# Antibody mutations against a LuxR C-terminal-related transcriptional regulator

The target is a LuxR C-terminal-related transcriptional regulator from Actinomycetes.

Target sequence: MVIDPRVARAALRHDPPAPAPPPSAEDPQLAVLTPAEREVAVLVAQGLTNREIAARMVLAKGTVKNDVSALLRKIGSGNHTALALALDRLLRAQP

Starting antibody Fv, with each chain numbered sequentially: VH: QVQLVQSGAEVKKPGESVKVSCKASGYTFTNANVHWVRQAPGQGLEWMGWIDLRDGNPQYNEKFKGRVTITADKSTSTAYMELSSLRSEDTAVYYCARTTYADDYWGQGTTVTVSS VL: DIQMTQSPSSLSASVGDRVTITCKASQNVWTELAWYQQKPGKAPKLLISSADYLESGVPSRFSGSGSGTDFTLTISSLQPEDFATYFCQQDDSDPYTFGQGTKVEIK

In silico complex, binder last:
């Protein structure tokens, strides 16, 4: 079953109640991200499209795509929808 | 008003190189990408590569990676594409295109003719 | 490389007609699909980005739809200035490949 990226992004923009996480060290998958990649990762997890990210960060669209491509590689996700869900999970688990 | 002005038409022989310039006016090279796209006579469009002006790093279509070099000079607001070891099938109109988060502008095209 | 296949390769239409052009990607490109218009002797002009985002200054009779591998450009009521060649381009992954083009001609 393939989830429509627009439906997945809309679901991510609803902010469900998150449980209080225990104190923890930063996840190793997040630790390998550069500061620029981390900024992009936050926006991807919020369900923003590459266009919206580019506008928000005042970056060219191709520059955002390069950063997302690096995230796909470093986080180990096969596609943008899986990446957004994985990043949402990882970022919600941080202190 | 942003305009991209490309260098003039070129006639080349097989084995030579060509370097096409693309000068932006009316706005500076900040947070933009410059793409190079060519179109052979009567044919469709072919993406050759691009340069990210944030860090100056180019990326190339593998088809051209051994023969194409894309550079930019921020001080003159000019991007360049050099294609080496020219062949007759490289005869085409070569376009530069500048993209930002909001805009997509194209140069007027540069005709390169490769003939023996 | 992702192959982009447009249909039809050409069509003849009259002013006022509804025109539909399709573009199929050889693999999933999500919504990373652009549509360009090109008139003879001119550079391409971006009409639609991100599959369905109408670029500034483009008439509202143009619309795009689709995601994944199947995409459509629609011109709701063809005007004289719309006779041109239309290209799709995927910009999900390099090389950012174009479809072969669809020529829209006067009937």
């Amino acid at each position: 079953m393939v989830i429509d990226p627009r439906v997945a992004r809309a679901a991510l923009r609803h902010d469900p109640p998150a449980p209080a996480p225990p104190p923890s060290a930063e996840d190793p998958q997040l630790a390998v991200l550069t500061p620029a990649e981390r900024e992009v990762a936050v926006l991807v997890a919020q369900g923003l499209t590459n266009r919206e990210i580019a506008a928000r960060m005042v970056l060219a669209k191709g520059t955002v795509k390069n950063d997302v491509s690096a995230l796909l590689r470093k986080i180990g996700s096969g596609n943008h929808t899986a990446l957004a869900l994985a990043l949402d999970r990882l970022l919600r688990a941080q202190p | 008003q942003v305009q991209l002005v490309q260098s003039g038409a070129e006639v080349k022989k097989p084995g030579e190189s060509v370097k096409v310039s693309c000068k932006a006016s009316g706005y500076t090279f900040t947070n933009a990408n410059v793409h190079w796209v060519r179109q052979a006579p009567g044919q469709g469009l072919e993406w050759m590569g691009w340069i990210d002006l944030r860090d100056g790093n180019p990326q190339y279509n593998e088809k051209f990676k051994g023969r194409v070099t894309i550079t930019a000079d921020k001080s003159t607001s000019t991007a360049y594409m050099e294609l080496s070891s020219l062949r007759s099938e490289d005869t085409a109109v070569y376009y530069c295109a500048r993209t930002t988060y909001a805009d997509d502008y194209w140069g007027q095209g540069t005709t390169v003719t490769v003939s023996s | 490389d992702i192959q982009m296949t447009q249909s039809p390769s050409s069509l003849s239409a009259s002013v006022g007609d509804r025109v539909t052009i399709t573009c199929k990607a050889s693999q999933n490109v999500w919504t990373e699909l652009a549509w360009y218009q090109q008139k003879p002797g001119k550079a391409p002009k971006l009409l639609i980005s991100s599959a369905d985002y109408l670029e500034s200054g483009v008439p509202s009779r143009f619309s795009g739809s689709g995601s994944g591998t199947d995409f459509t450009l629609t011109i709701s009521s063809l005007q004289p200035e719309d006779f041109a060649t239309y290209f799709c381009q995927q910009d999900d992954s390099d090389p950012y490949t174009f479809g072969q083009g669809t020529k829209v001609e006067i009937k």

Every structure and binding outcome here was computed, and none was measured.

## Round 1

Heavy-chain Tyr101His and light-chain Thr31Val came together. Tyr101, in CDR-H3, had rested against the target's Ala54, Ala55 and Val58, while Thr31, in CDR-L1, had no consistent contact.

Predicted affinity increased, making this the working design. His101 kept Ala54, and Val31 grazed the target's Thr49. The pose shifted, bringing light-chain Trp30 onto the target's Leu48 and Thr49 but breaking light-chain Glu32's salt bridge to target Lys65. The new seating may explain the gain, though neither mutation could be credited alone.

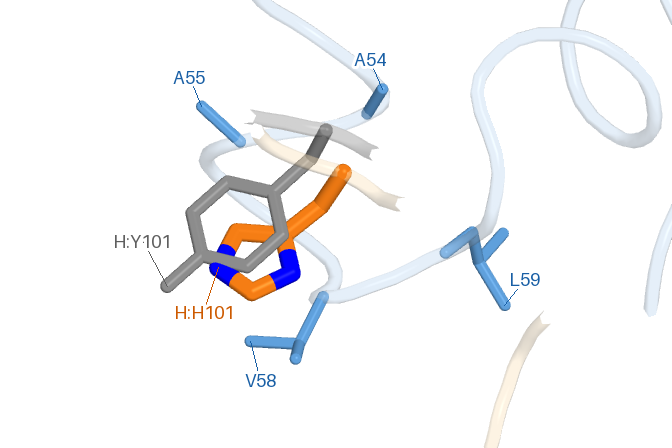
Heavy-chain Tyr101His, with the old side chain gray, the new one orange, and target Ala54, Ala55, Val58 and Leu59 blue. Only one of the repeated predictions is pictured each time, with dashes for its possible hydrogen bonds; the text follows the consensus of the predictions, so the two can differ.

## Round 2

Heavy-chain Ala32Thr was paired with light-chain Ser93Val. Ala32 had brushed the target's Ala60, and Ser93 its Ser69 and Leu72.

Computed binding was essentially unchanged, so the working design stayed. Thr32 skimmed target Ala60 and Thr63, and Val93 skimmed Leu72, suggesting that both positions remained peripheral.

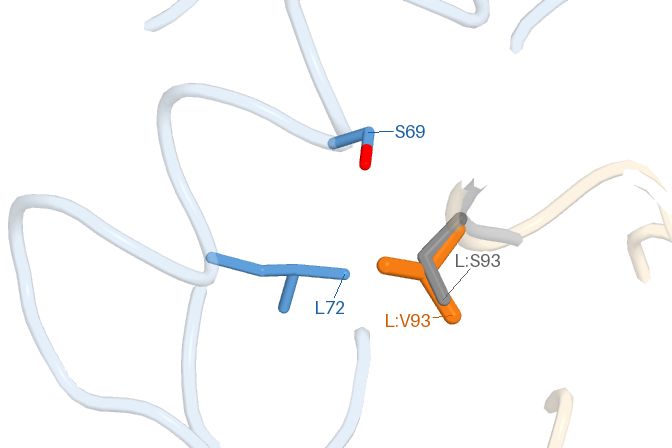
Light-chain Ser93Val beside target Ser69 and Leu72.

## Round 3

Light-chain Asp92Asn altered a CDR-L3 residue in loose contact with the target's Val68, Ser69, Leu72, Asn79 and His80.

The variant outperformed the working design in silico and replaced it. Asn92 hydrogen-bonded to the backbone of target Gly78 and lay against Asn79. Unlike a carboxylate, an amide can donate a hydrogen bond, which probably suited this loop. Light-chain Asp52 also gained a salt bridge to target Arg6.

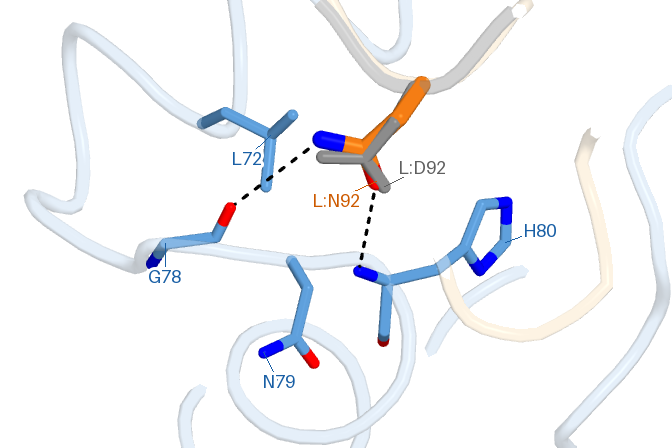
Light-chain Asp92Asn near target Leu72, Gly78, Asn79 and His80, with the old binder laid onto the new pose.

## Round 4

Heavy-chain Arg54Asn replaced a CDR-H2 residue that formed a salt bridge with the target's Asp67.

Computed binding went down sharply, and the mutation was dropped. No reliable pose emerged. A short, neutral asparagine presumably could not supply arginine's reach or charge.

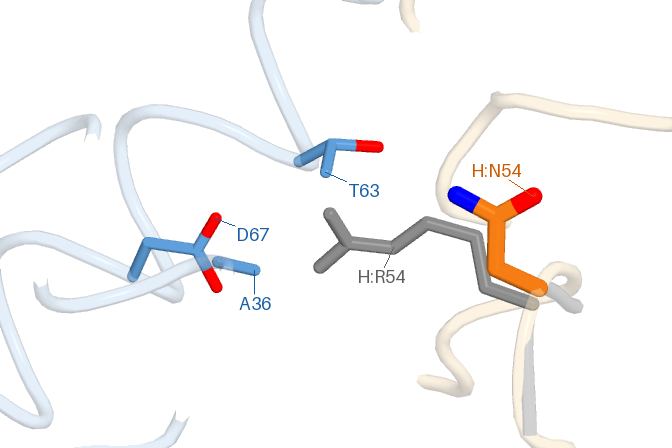
Heavy-chain Arg54Asn laid onto the earlier pose, with target Ala36, Thr63 and Asp67.

## Round 5

In CDR-H3, heavy-chain Thr100Gly changed a residue whose backbone hydrogen-bonded to that of the target's Lys61.

This was computed to be unfavorable and was not kept. Gly100 only brushed target Ala60 and Lys61. Glycine can make the same backbone bond, so threonine's branched side chain may have been holding the loop in position.

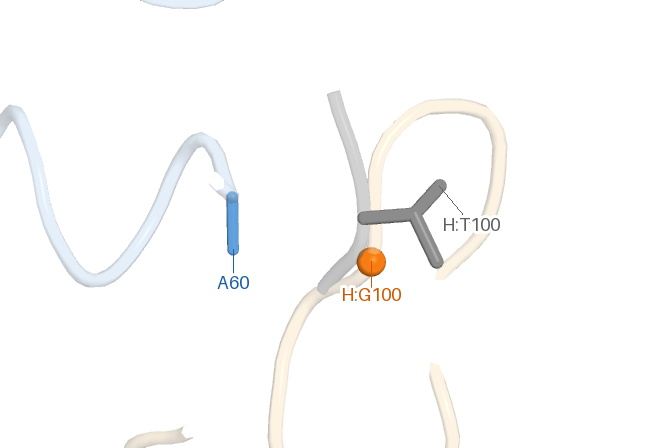
Heavy-chain Thr100Gly beside target Ala60.

## Round 6

Heavy-chain Arg54Tyr put an aromatic ring in place of the arginine paired with target Asp67.

Predicted affinity decreased steeply, leaving the working design in place. Tyr54 found no lasting partner, and heavy-chain Thr100 lost its bond to target Lys61. Bulk apparently did not substitute for charge.

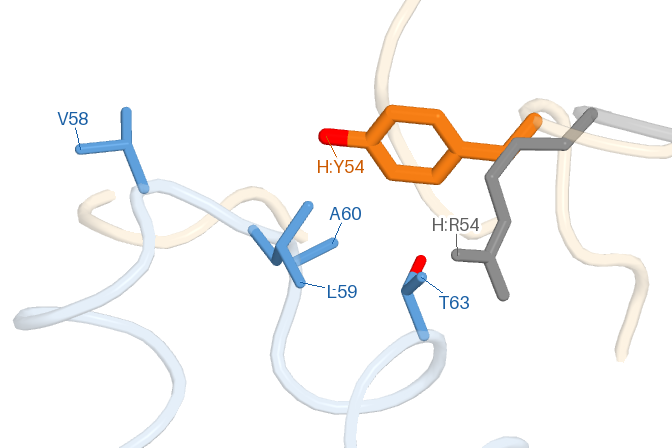
Heavy-chain Arg54Tyr near target Val58, Leu59, Ala60 and Thr63, with the old binder laid onto the new pose.

## Round 7

Heavy-chain Arg54Pro exchanged the same partner of target Asp67 for a rigid residue.

It underperformed in silico and was discarded. Pro54 had no stable contact, and the bond from heavy-chain Thr100 to target Lys61 disappeared again. Lost charge fit all three substitutions. Light-chain Glu32 regained its salt bridge to target Lys65, perhaps explaining why proline cost less.

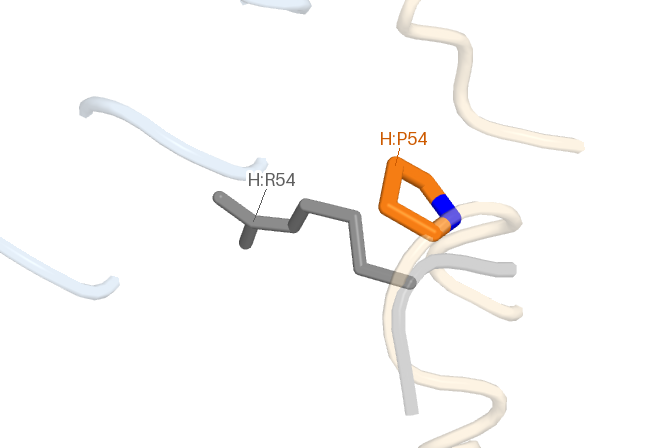
Heavy-chain Arg54Pro, with the old binder laid onto the new pose and no target residue close enough to draw.

## Round 8

Light-chain Asn92His replaced the amide that bonded to target Gly78 and leaned on Asn79.

The mutation was expected to hurt badly and was set aside. The complex could not be modelled with confidence. Histidine can also donate hydrogen bonds, so the site probably needed asparagine's size and geometry too.

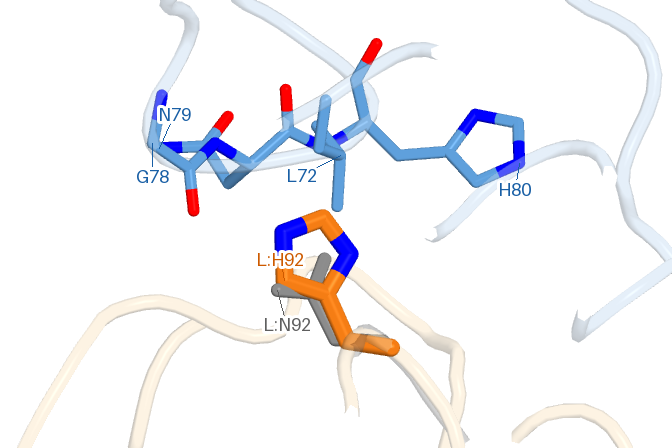
Light-chain Asn92His laid onto the earlier pose, with target Leu72, Gly78, Asn79 and His80.

## Round 9

Light-chain Tyr53Phe and Asp91Ala were combined. Tyr53 had lain against the target's Arg51. Asp91 had contacted target Lys65, forming a salt bridge, and bonded through its backbone to target Asn50.

Computed binding went down, and neither was kept. Phe53 preserved the Arg51 contact, while Ala91 retained everything except the salt bridge. That lost charge pair was the likelier cause, although the mutations were not separated.

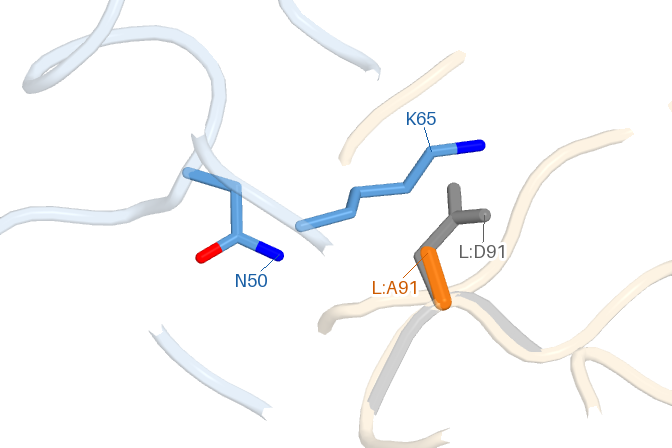
Light-chain Asp91Ala with target Asn50 and Lys65.

## Round 10

Heavy-chain Trp50Gly removed a large CDR-H2 ring that sat against the target's Asn66.

Predicted affinity increased, and this became the working design. Gly50 made no regular contact, but heavy-chain Gln59 settled against target Asn66 and light-chain Glu32 against target Thr49. Light-chain contacts with target Pro5 and Arg6 were lost. The tryptophan may have crowded the helix carrying Asn66.

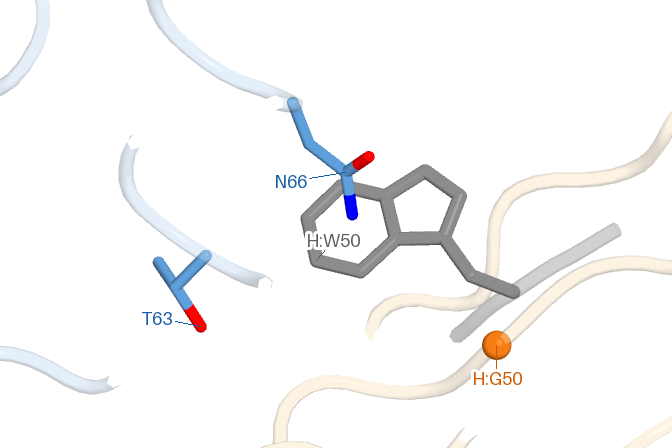
Heavy-chain Trp50Gly near target Thr63 and Asn66.

## Round 11

Light-chain Val31Asn came with light-chain Asn92Asp. Val31 had grazed target Thr49, and Asn92 had engaged target Gly78 and Asn79.

The pair was computed to be strongly unfavorable and was dropped. No dependable pose was found. Undoing round 3 removed a hydrogen-bond donor and plausibly contributed, but Val31Asn's share was unknown.

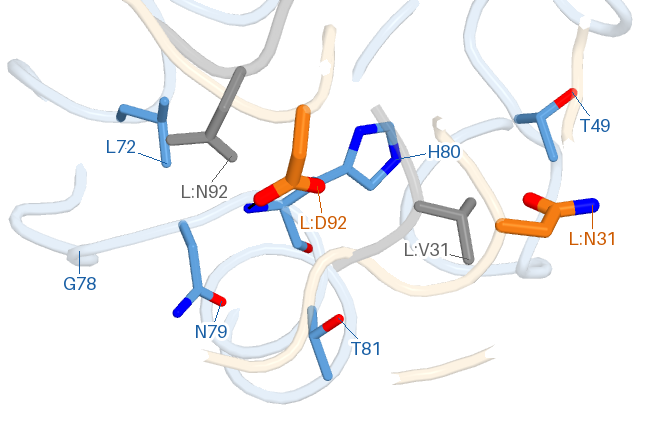
Light-chain Asn92Asp and Val31Asn with target Thr49, Leu72, Gly78, Asn79, His80 and Thr81.

## Round 12

Heavy-chain Asp103Pro accompanied light-chain Val31Leu. The old residues had only light contact with the target's Lys61 and Thr49, respectively.

This variant underperformed by a wide margin in silico and was not adopted. Its placement on the target was uncertain. Such faint contacts did not explain the drop, and either mutation could have contributed.

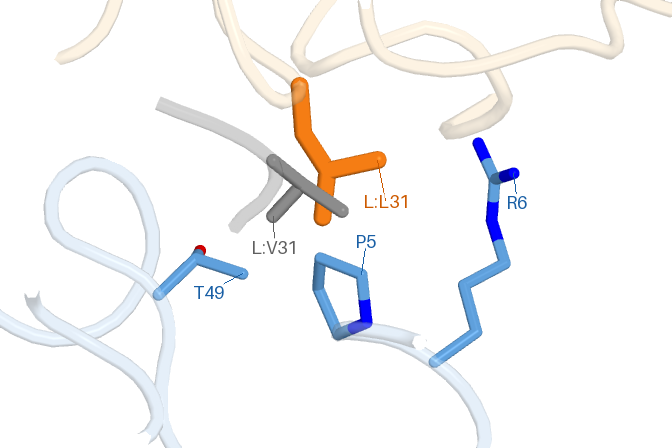
Light-chain Val31Leu near target Pro5, Arg6 and Thr49.

## Round 13

Heavy-chain Asp103Gly, made alone, removed the CDR-H3 carboxylate at the edge of target Lys61.

Computed binding fell a long way, so Asp103 stayed. Gly103 still brushed Lys61, while light-chain Glu32 lost target Thr49 and the light-chain contacts with target Pro5 and Arg6 returned. The aspartate may have shaped CDR-H3 or attracted the lysine from a distance.

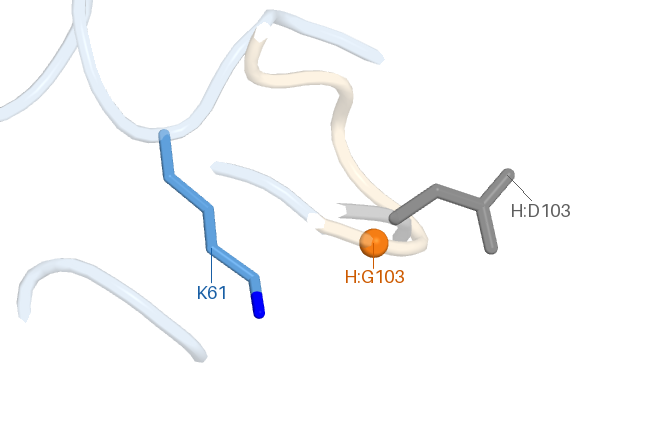
Heavy-chain Asp103Gly beside target Lys61.

## Round 14

Heavy-chain Asp103Ser placed a small polar residue at the same spot bordering target Lys61.

Predicted affinity decreased greatly, and the working design stood. No trustworthy pose resulted. With serine faring poorly too, the missing carboxylate was a better explanation than glycine's flexibility alone.

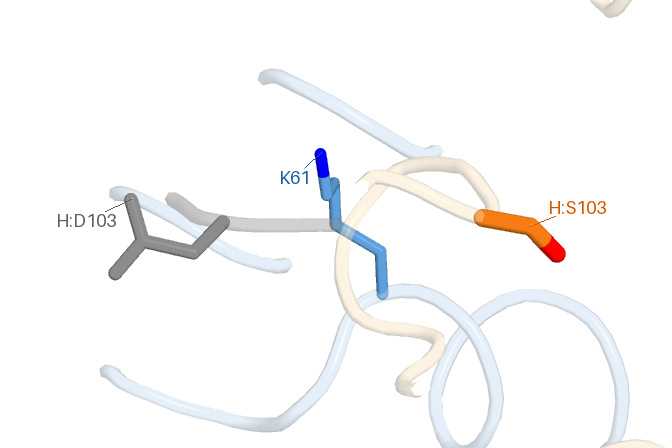
Heavy-chain Asp103Ser laid onto the earlier pose, with target Lys61.

## Round 15

Heavy-chain Arg54Tyr was combined with light-chain Ser49Gly, in the framework. By now Arg54 merely skimmed target Leu59 and Thr63, and Ser49 skimmed target Arg51.

The combination was expected to hurt severely and was discarded. It gave no convincing pose. Arg54Tyr had been costly alone, but the working design no longer had the salt bridge to target Asp67. Either arginine mattered beyond that bond or Ser49Gly did damage of its own.

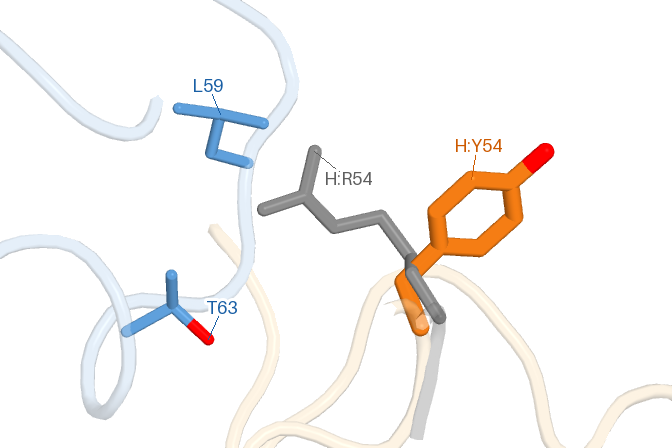
Heavy-chain Arg54Tyr laid onto the earlier pose, with target Leu59 and Thr63.

## Round 16

Heavy-chain Asn31Trp enlarged a CDR-H1 residue that hydrogen-bonded to the backbone of target Val58.

Computed binding went down, and Asn31 was retained. Trp31 only grazed target Leu59 and Ala60, while light-chain Glu32 and Ser50 lost target Thr49. The ring apparently gave up a well-placed bond without finding a pocket.

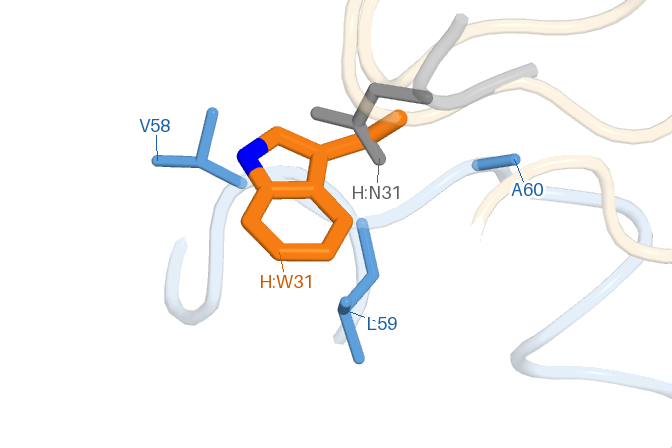
Heavy-chain Asn31Trp near target Val58, Leu59 and Ala60.

## Round 17

Light-chain Asp94Gly changed a CDR-L3 residue that formed a salt bridge with target Arg73 and bonded to target Ser69 through both side chain and backbone.

Predicted affinity stayed about level, so the working design was kept. Gly94 preserved only the backbone bond to Ser69, suggesting that the side-chain interactions added little net benefit.

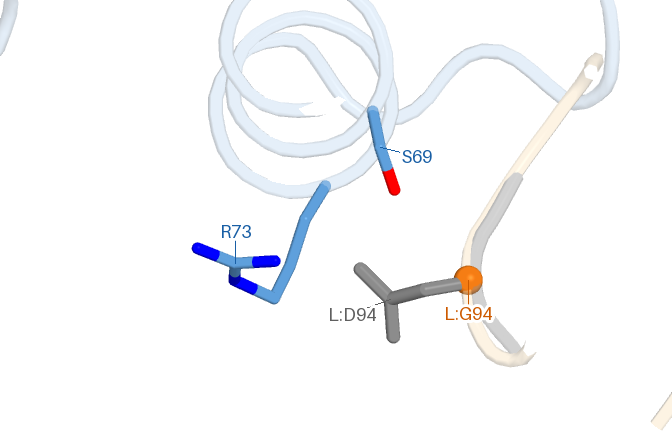
Light-chain Asp94Gly with target Ser69 and Arg73.

## The best design and what the target wants

The best design came from round 10 and carried heavy-chain Tyr101His and Trp50Gly with light-chain Thr31Val and Asp92Asn. It far outperformed the start in silico, with a moderately confident predicted interface.

Final sequences: VH: QVQLVQSGAEVKKPGESVKVSCKASGYTFTNANVHWVRQAPGQGLEWMGGIDLRDGNPQYNEKFKGRVTITADKSTSTAYMELSSLRSEDTAVYYCARTTHADDYWGQGTTVTVSS VL: DIQMTQSPSSLSASVGDRVTITCKASQNVWVELAWYQQKPGKAPKLLISSADYLESGVPSRFSGSGSGTDFTLTISSLQPEDFATYFCQQDNSDPYTFGQGTKVEIK

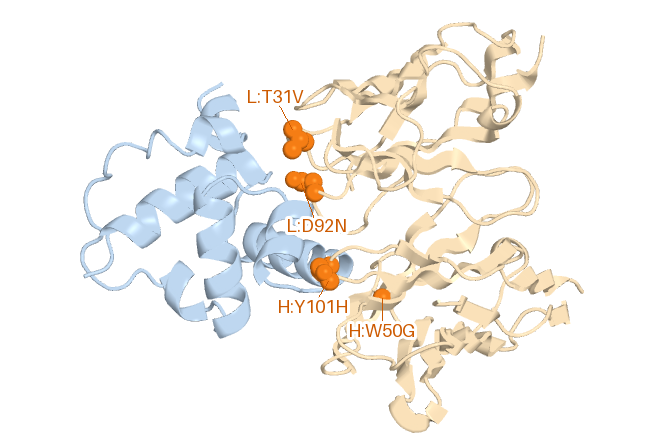
The final complex, with the target pale blue, the binder pale orange, and side chains that differ from the start as orange spheres.

The predictions favored compact amides facing the target's loop backbone: light-chain Asn92 at Gly78 and heavy-chain Asn31 at Val58. They also favored heavy-chain Thr100 at target Lys61, glycine over tryptophan at heavy-chain position 50 and, less certainly, an acidic light-chain residue 91 at target Lys65. Heavy-chain Arg54 and Asp103 were preferred over every replacement tried, despite little direct contact in the final model.

Light-chain Trp30 and Glu32 covered the target around Thr49 and His80, light-chain Tyr96 bonded to target Lys65 and Asn66, and heavy-chain Asn33 bonded to target Thr63, though none was varied. Heavy-chain position 32 and light-chain positions 93 and 94 tolerated the changes tried.

The predictions argued against swapping those amides for rings, restoring aspartate at light-chain position 92, putting glycine at heavy-chain position 100, or removing a charge just because its contacts looked faint.